# A Nanobody Against a Thioesterase Superfamily Protein, Change by Change

The target is a thioesterase superfamily protein from Pseudomonadota; the sequence shown may be one domain of it.

Target sequence: MILNDLKSVAEDLVQRPGSHAGCMVCGDDSLLGLKFQGGAEGVETRLRASRLWQGYDRILHGGMICSLLDAAMTHCLFRHGVEAMTADLQVRFLKPVPCDTELQLRATLLEQRRNLYRLSAELADDTGILARAEARFIQGVAA

Starting nanobody, with residues numbered sequentially along the chain: QVQLQESGGGLVQPGGSLRLSCAASGTDYIIATRGWYRQAPGKERELVASILLNGIADYAESVEGRFTISRDNVKNTLYLQMNSLKPEDTAMYYCRDIARNSWGQGTQVTVSS

Folding the sequences together gives this model.
């Protein structure tokens, strides 16, 4: 496991660009208010997901899981100085994700080719990985 | 099927220099985050230096000021310039693709008079 590498640089709070201030996941006034810490592997945060976002009773909604994984990858790009939009997102749901438990959310930048960036993310608890994603992001659509 | 190949290790006198290289093959993508790790006999593998896609680098305190990590994105190659080498730098040095947690085979660095 590479948690020690993340902890050695985990004090670096990832800075969100102003164009992202209204994000439902990480915006200053959002209900989640997630802040990500940067490191050598990527970015990470911890959270307790509210039952307000449940699908089945006390199980986190699959769409909310996708939103969390996408936000983590987006912040990983911010850590690398990149603003890019999600072009595709593949999510594997491995185990039910309980609400009101401590979760770890991590993302890493795998590689770049021109304006295309490939990332992965994981949502985990003490039992292991509960969901994971891979995605492609494309830079340069602002104009 | 990304493969990492280290080179540049060897025997060197204290105070000397070496430059390690790690070539990535099997892809035309630029590997985003890589690092150098080392393992001395009887010790655990430790991070020496890492570097992000944007060039931000981090160093173990024991090597700061003496070692420099760098990258060549055209060649998809990672470097470790090691100056002012000390006997305690003797170890097997490993290149790592941090995001994929994949390792090269290692290159031996031995600092001895």
């Amino acid at each position: 496991m590479i948690l020690n590498d993340l902890k050695s640089v985990a004090e670096d709070l990832v800075q969100r660009p102003g164009s992202h201030a209204g994000c439902m996941v990480c915006g200053d006034d959002s209900l989640l208010g997630l802040k990500f810490q940067g490191g050598a592997e990527g970015v990470e945060t911890r959270l307790r997901a509210s039952r307000l976002w449940q699908g089945y009773d006390r199980i986190l909604h699959g769409g909310m899981i996708c939103s969390l994984l996408d936000a983590a990858m987006t912040h990983c790009l911010f850590r690398h100085g990149v603003e890019a939009m999600t072009a595709d997102l593949q999510v594997r749901f491995l185990k039910p994700v309980p609400c009101d438990t401590e979760l770890q959310l991590r993302a890493t930048l795998l590689e770049q080719r021109r304006n295309l960036y490939r990332l992965s993310a994981e949502l985990a608890d003490d039992t292991g990985i509960l969901a994971r994603a891979e995605a492609r992001f494309i830079q340069g659509v602002a104009a | 099927q990304v493969q990492l190949q280290e080179s540049g290790g060897g025997l060197v006198q204290p105070g000397g220099s070496l430059r390690l290289s790690c070539a990535a093959s099997g892809t035309d993508y630029i590997i985003a985050t890589r690092g150098w790790y080392r393992q001395a006999p009887g010790k655990e593998r430790e991070l020496v230096a890492s570097i992000l896609l944007n060039g931000i680098a981090d160093y173990a305190e024991s090597v700061e000021g003496r070692f420099t990590i760098s990258r060549d994105n055209v060649k998809n190659t990672l470097y470790l310039q090691m100056n002012s080498l000390k006997p305690e730098d003797t170890a097997m040095y490993y290149c790592r693709d941090i995001a994929r947690n994949s390792w090269g085979q290692g290159t031996q660095v031995t600092v001895s008079s």

Every structure and every effect on binding described here is computed by a prediction model, a reasonable guess and not a laboratory measurement.

1. The first variant makes one change to the starting design, the first current lead: A99V, in CDR3. Applied to this binder, A99V is predicted to yield a much looser binder of the target. In the current lead, the binder's Ala99 rests its small methyl group against Thr108 and Leu110, on a strand of the target. The model gives no reliable placement for Val99, so its new contacts are unknown. Valine is just as nonpolar as alanine but bulkier, and the likeliest inference is that its extra branch is poorly accommodated here. The starting design remains the current lead.

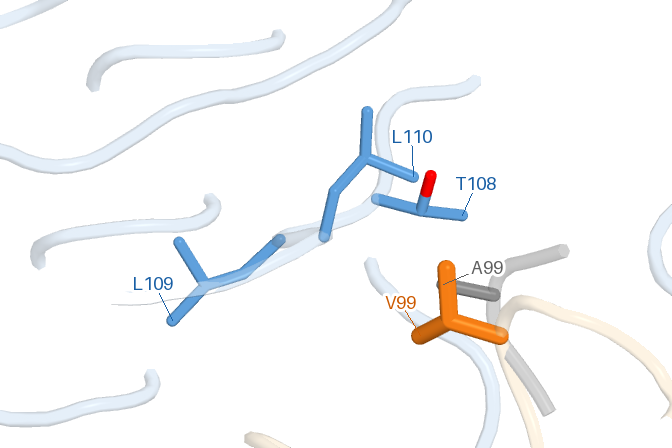
Close-up of A99V, with the old side chain in gray, the new one in orange and the target's Thr108, Leu109 and Leu110 in blue. In every panel, a dashed line is a polar contact in that particular model; the description keeps to bonds found in a majority of the models.

2. What is modeled in this case is L52Y/A99L, one change in CDR2 and one in CDR3, and it appears to impair binding to the target severely. In the current lead, the binder's Leu52 lies against Arg79 and His80 on a target helix, while Ala99 touches Thr108 and Leu110. Neither Tyr52 nor Leu99 can be placed with confidence. Both new side chains are larger than the ones they replace, so crowding is a plausible reason, but the pair cannot show which change does the harm. The current lead is unchanged.

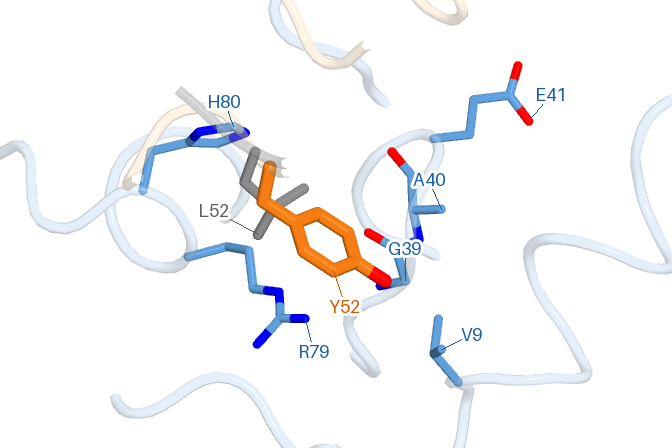
Close-up of L52Y, laid onto the earlier design's pose, with the target's Val9, Gly39, Ala40, Glu41, Arg79 and His80.

3. Variant L52V, scored against the target: a predicted loss in affinity, clear but less severe than in the two variants before it. This change tests position 52 alone. Leu52 of the binder covers the target's Arg79 and His80; the model does not settle where Val52 goes. Valine is also nonpolar but one carbon shorter, so it probably covers less of this helical surface. The starting design stays the current lead.

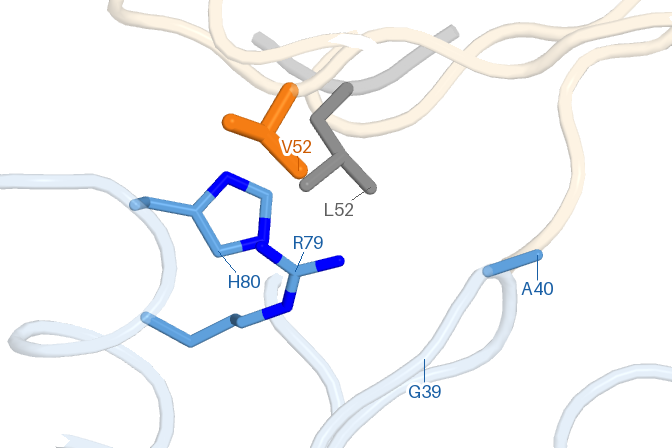
Close-up of L52V, with the target's Gly39, Ala40, Arg79 and His80.

4. A99P, applied to this binder, is predicted to yield a tighter binder of the target, and the gain is a plain one. Where the binder's Ala99 touched Thr108 and Leu110, Pro99 now sits against Leu109 and Leu110. Elsewhere, Ile30 gains contact with Gln112 and Thr33 with Ala40, while Tyr29 gives up Gln112 and Arg118, and Arg100 no longer rests on Leu110. A compact, nonpolar ring plausibly suits the two leucines. Size alone is not the explanation, since valine, of similar bulk, fares badly at this position. The current lead now carries Pro99.

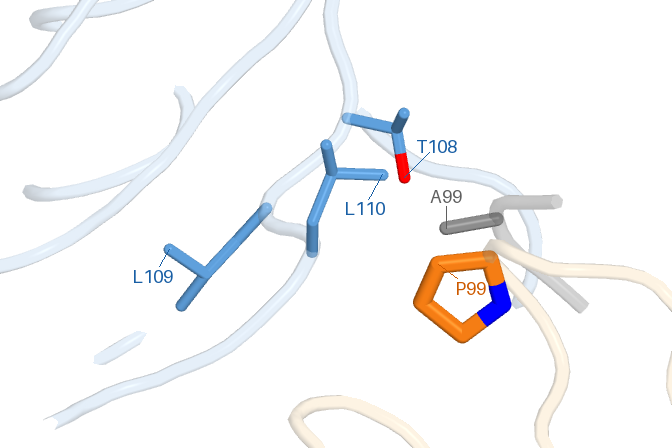
Close-up of A99P, with the target's Thr108, Leu109 and Leu110.

5. What is modeled in this case is P99A/R100Y, two neighboring changes in CDR3, and it appears to impair binding to the target severely. The first puts back the original alanine, giving up proline's contact with Leu109 and Leu110. The second removes Arg100 of the binder, whose side chain hydrogen-bonds to the backbone of the target's Leu110 and forms a salt bridge with Glu111, although it also sits near the like-charged Arg118. Neither new residue has a trustworthy position. Tyrosine carries no positive charge with which to pair with Glu111, which may contribute, but the two effects cannot be separated. The Pro99 design remains the current lead.

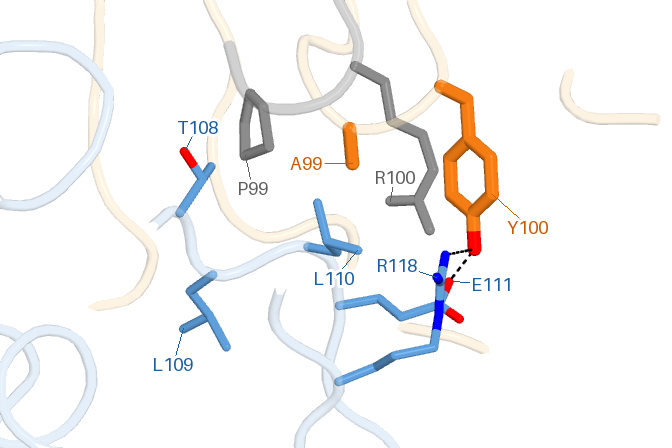
Close-up of R100Y and P99A, with the target's Thr108, Leu109, Leu110, Glu111 and Arg118.

6. Variant L52R/I56G, scored against the target: a large predicted loss in affinity. Both changes are in CDR2. Leu52 of the binder lies on Arg79 and His80, whereas Ile56 makes only marginal contact with Arg79. The model is unsure of both replacements. Arg52 would bring a positive charge toward the target's own Arg79, so repulsion is a reasonable suspicion, though the loss of the isoleucine side chain at 56 could also matter. The current lead is unchanged.

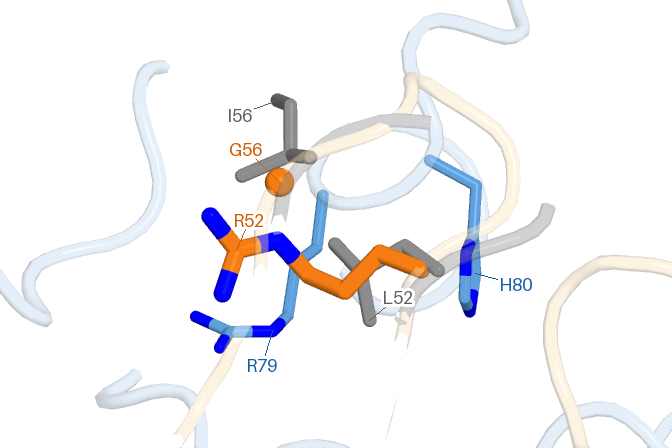
Close-up of L52R and I56G, with the target's Arg79 and His80.

7. L53P, applied to this binder, is predicted to yield a much looser binder of the target. Leu53, also in CDR2, does two jobs in the current lead: its backbone hydrogen-bonds to the target's His80, and its side chain nestles among His80, Gln112 and Tyr117. No dependable pose emerges for Pro53. Proline's ring is smaller than leucine's side chain and restricts the backbone, so both jobs may suffer; that is an inference, as the new contacts are not resolved. The Pro99 design is still the current lead.

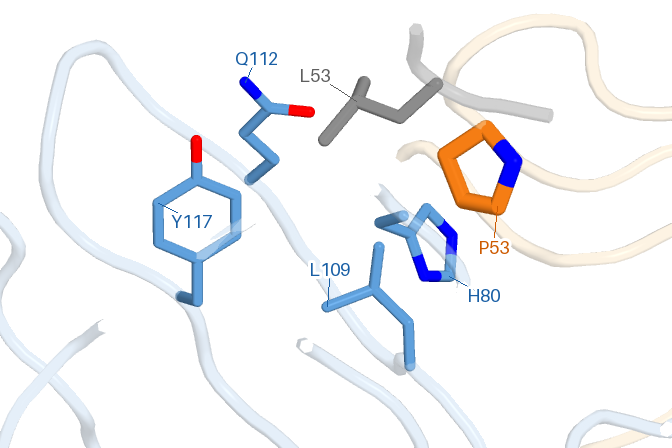
Close-up of L53P, with the target's His80, Leu109, Gln112 and Tyr117.

8. What is modeled in this case is R100H, in CDR3, and it appears to enhance binding to the target, by a plain margin. Arg100 of the binder had a hydrogen bond to the backbone of Leu110 and a salt bridge with Glu111, with the target's Arg118 uncomfortably near. His100 rests on Leu110 and keeps a hydrogen bond to Glu111. The change also costs Ala32 its backbone hydrogen bond and its contact with Leu110. Histidine is smaller than arginine and usually less charged, so one possible reason for the gain is relief from Arg118. The current lead now carries Pro99 and His100.

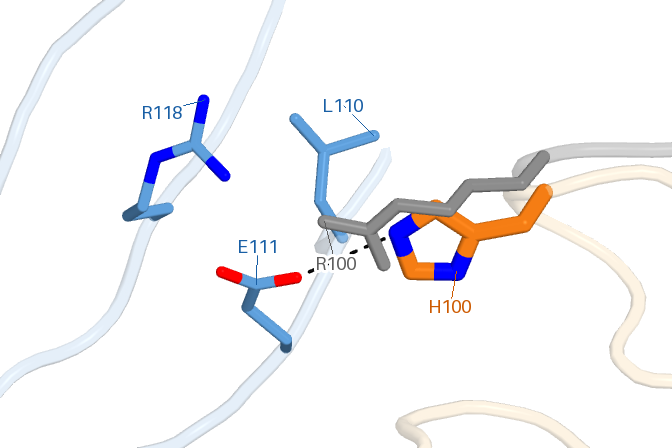
Close-up of R100H, with the target's Leu110, Glu111 and Arg118.

9. Variant I30T, scored against the target: a large predicted loss in affinity. Ile30 of the binder, in CDR1, is joined to the target's Gln112 by a hydrogen bond between the two backbones, and its side chain also lies against that residue. Thr30 keeps the backbone bond but not the side-chain contact. Threonine is smaller and more polar than isoleucine, so the loss presumably reflects the missing nonpolar surface. The backbone bond by itself is evidently not enough in the model. The current lead stands.

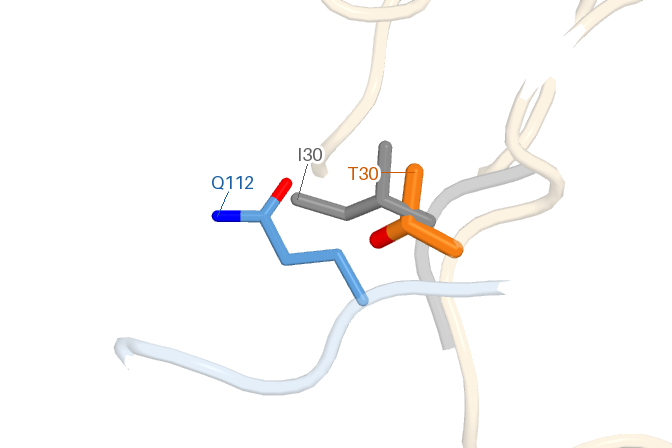
Close-up of I30T, with the target's Gln112.

10. I30S/I56L, applied to this binder, is predicted to yield a much looser binder of the target. The first change is in CDR1, where Ile30 holds Gln112 through both backbone and side chain. The second is in CDR2, where Ile56 only grazes the target's Arg79. Neither Ser30 nor Leu56 is placed convincingly. Serine is small and polar, which would leave little to cover Gln112, and this agrees with the result for threonine; even so, the variant does not isolate position 30. The current lead keeps both isoleucines.

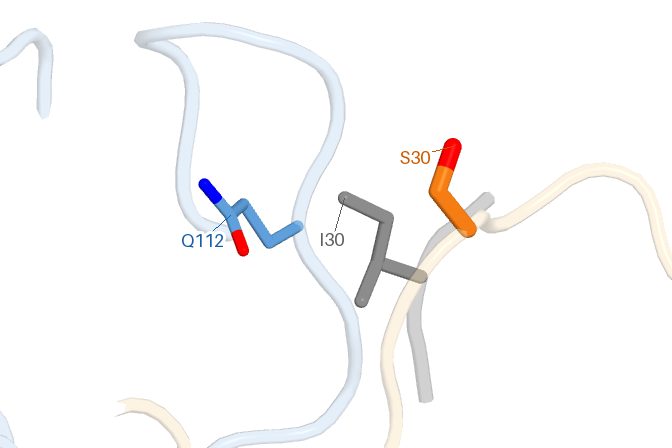
Close-up of I30S, with the target's Gln112.

11. What is modeled in this case is P99L, a single change in CDR3, and it appears to impair binding to the target severely. Pro99 of the binder sits against Leu109 and Leu110 on the target strand. Leu99 is just as nonpolar, yet the model finds no settled position for it. Greasiness is therefore not sufficient here; leucine's longer, more flexible side chain is probably too much for the space. The current lead retains Pro99.

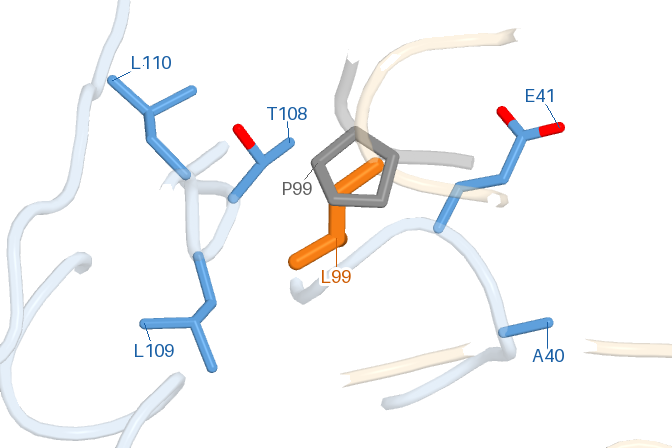
Close-up of P99L, with the target's Ala40, Glu41, Thr108, Leu109 and Leu110.

12. Variant Y29R/L53I, scored against the target: a large predicted loss in affinity. Tyr29 of the binder, in CDR1, lies against Glu111 and Arg113, while Leu53, in CDR2, hydrogen-bonds through its backbone to His80 and touches His80, Gln112 and Tyr117. Both replacements are left without a confident position. Arg29 would put a positive charge near the target's Arg113, a possible source of repulsion, but the shape change from leucine to isoleucine may share the blame. The current lead is unchanged.

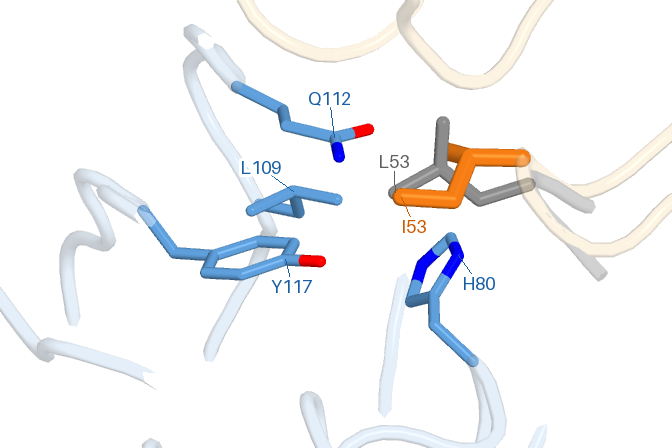
Close-up of L53I, with the target's His80, Leu109, Gln112 and Tyr117.

13. L52M/P99T, applied to this binder, is predicted to yield a much looser binder of the target. In CDR2, Leu52 covers the target's Arg79 and His80; in CDR3, Pro99 meets Leu109 and Leu110. The model commits to no pose for Met52 or Thr99. Threonine introduces a polar hydroxyl group beside two leucines, a likely disadvantage, while methionine remains nonpolar but is more flexible than leucine. The pair leaves their shares undecided. The current lead keeps Leu52 and Pro99.

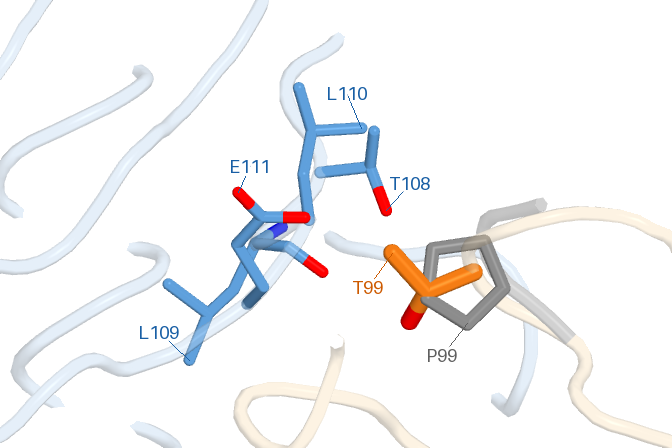
Close-up of P99T, laid onto the earlier design's pose, with the target's Thr108, Leu109, Leu110 and Glu111.

14. What is modeled in this case is I30Y, in CDR1, and it appears to impair binding to the target severely. Like Ile30, Tyr30 of the binder keeps the backbone hydrogen bond with Gln112, but the side-chain contact with that residue disappears. The disturbance reaches CDR2, where Leu53 loses both its backbone hydrogen bond to His80 and its contact with it. Tyrosine is much bulkier than isoleucine, and the likely inference is that it does not fit without displacing its surroundings. The current lead still has Ile30.

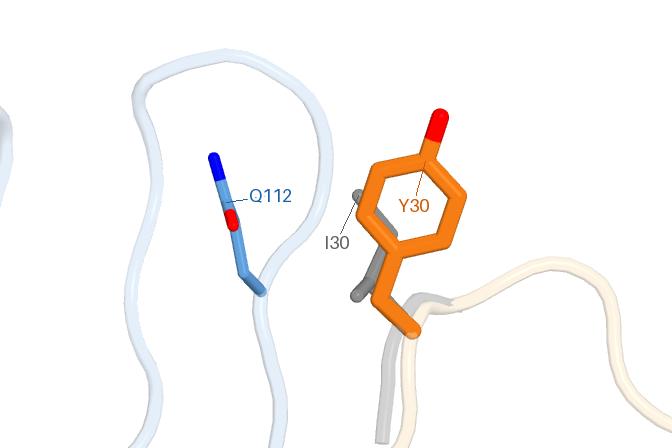
Close-up of I30Y, with the target's Gln112.

15. Variant L52A, scored against the target: a large predicted loss in affinity. This change again tests position 52 alone. Leu52 of the binder lies over Arg79 and His80, and no firm pose is available for Ala52. Alanine keeps only a methyl group, so most of that nonpolar cover is presumably gone. The result fits the milder loss predicted for valine, which trims the side chain less. The current lead is unchanged.

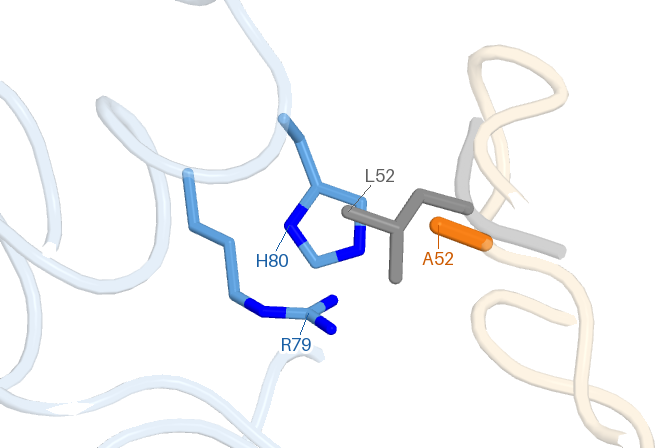
Close-up of L52A, with the target's Arg79 and His80.

16. A32P/I56K, applied to this binder, is predicted to yield a tighter binder of the target, again by a plain margin. In CDR1, Ala32 touched only Leu109, whereas Pro32 reaches Leu109, Leu110 and Glu111. In CDR2, Ile56 barely met Arg79, whereas Lys56 forms a salt bridge with the target's Asp12, despite lying near the like-charged Arg79. The binder's Asp58 also gains a salt bridge with Arg79. Against this, Asn54 loses its hydrogen bond to the backbone of His80, and His100 loses its bond to Glu111. Added nonpolar contact and better-matched charges may both help, but the variant cannot divide the credit. The current lead now carries Pro32, Lys56, Pro99 and His100.

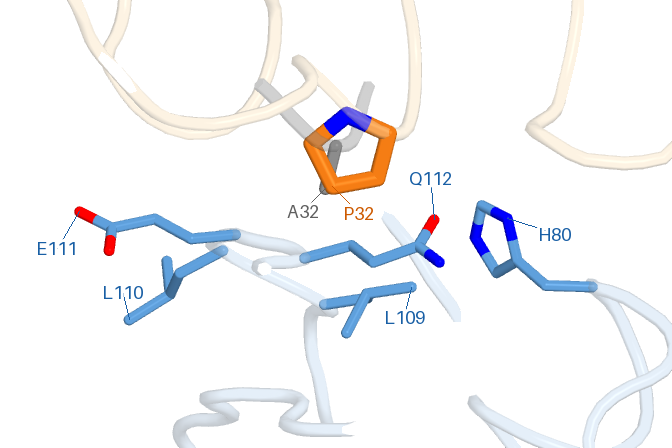
Close-up of A32P, with the target's His80, Leu109, Leu110, Glu111 and Gln112.

This last lead is the best design overall, and it is predicted to bind far better than the starting nanobody, though its modeled interface is only moderately confident.

Final nanobody: QVQLQESGGGLVQPGGSLRLSCAASGTDYIIPTRGWYRQAPGKERELVASILLNGKADYAESVEGRFTISRDNVKNTLYLQMNSLKPEDTAMYYCRDIPHNSWGQGTQVTVSS

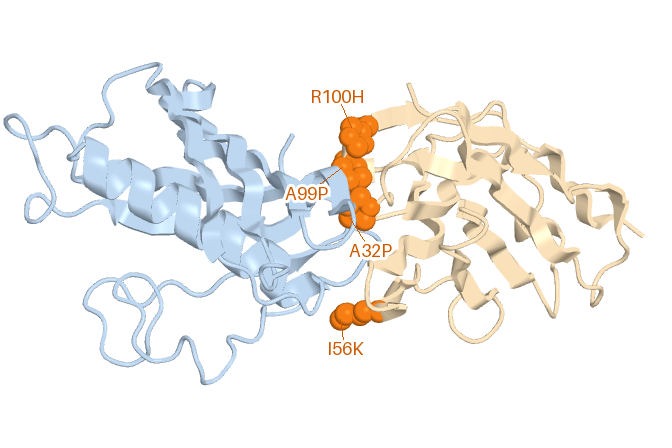
The whole final complex, with the target in pale blue, the binder in pale orange and the side chains that differ from the start as orange spheres.

## What this target wants from a binder

The predictions favor a nonpolar core laid against the target's strand residues Leu109 to Gln112 and the helical pair Arg79 and His80. At position 30, they favor isoleucine: threonine and tyrosine both keep the backbone bond to Gln112 and still fare far worse. At position 52, they favor leucine, since shortening it to valine costs affinity and cutting it to alanine costs more; tyrosine, arginine and methionine also appear only in losing variants, each alongside another change. At position 53, leucine is best kept. Proline alone does badly there, while isoleucine was tried only together with a change at Tyr29.

Position 99 is the most particular. Proline is favored over alanine, valine and leucine do badly when tested alone, and threonine remains unresolved because it came with a change at 52. At position 100, histidine is favored over arginine; tyrosine was tried only beside the loss of Pro99.

Charge needs matching. The target offers Asp12 and Glu41 to positive side chains, and Arg79 and Arg113 to negative ones. In the final model, Lys56 meets Asp12, Arg96 meets Glu41, Asp58 meets Arg79 and Asp28 meets Arg113. Of these, only Lys56 was introduced by a change, and it arrived with Pro32, so the value of each remains uncertain.

What the predictions advise against is trimming the nonpolar residues at 30 and 52, putting bulkier side chains at 30, and treating position 99 as a place for any greasy residue. Placing further positive charge near Arg79 or Arg113 also looks risky, though that caution rests on paired changes, and Lys56 shows that a nearby acidic partner may make it tolerable.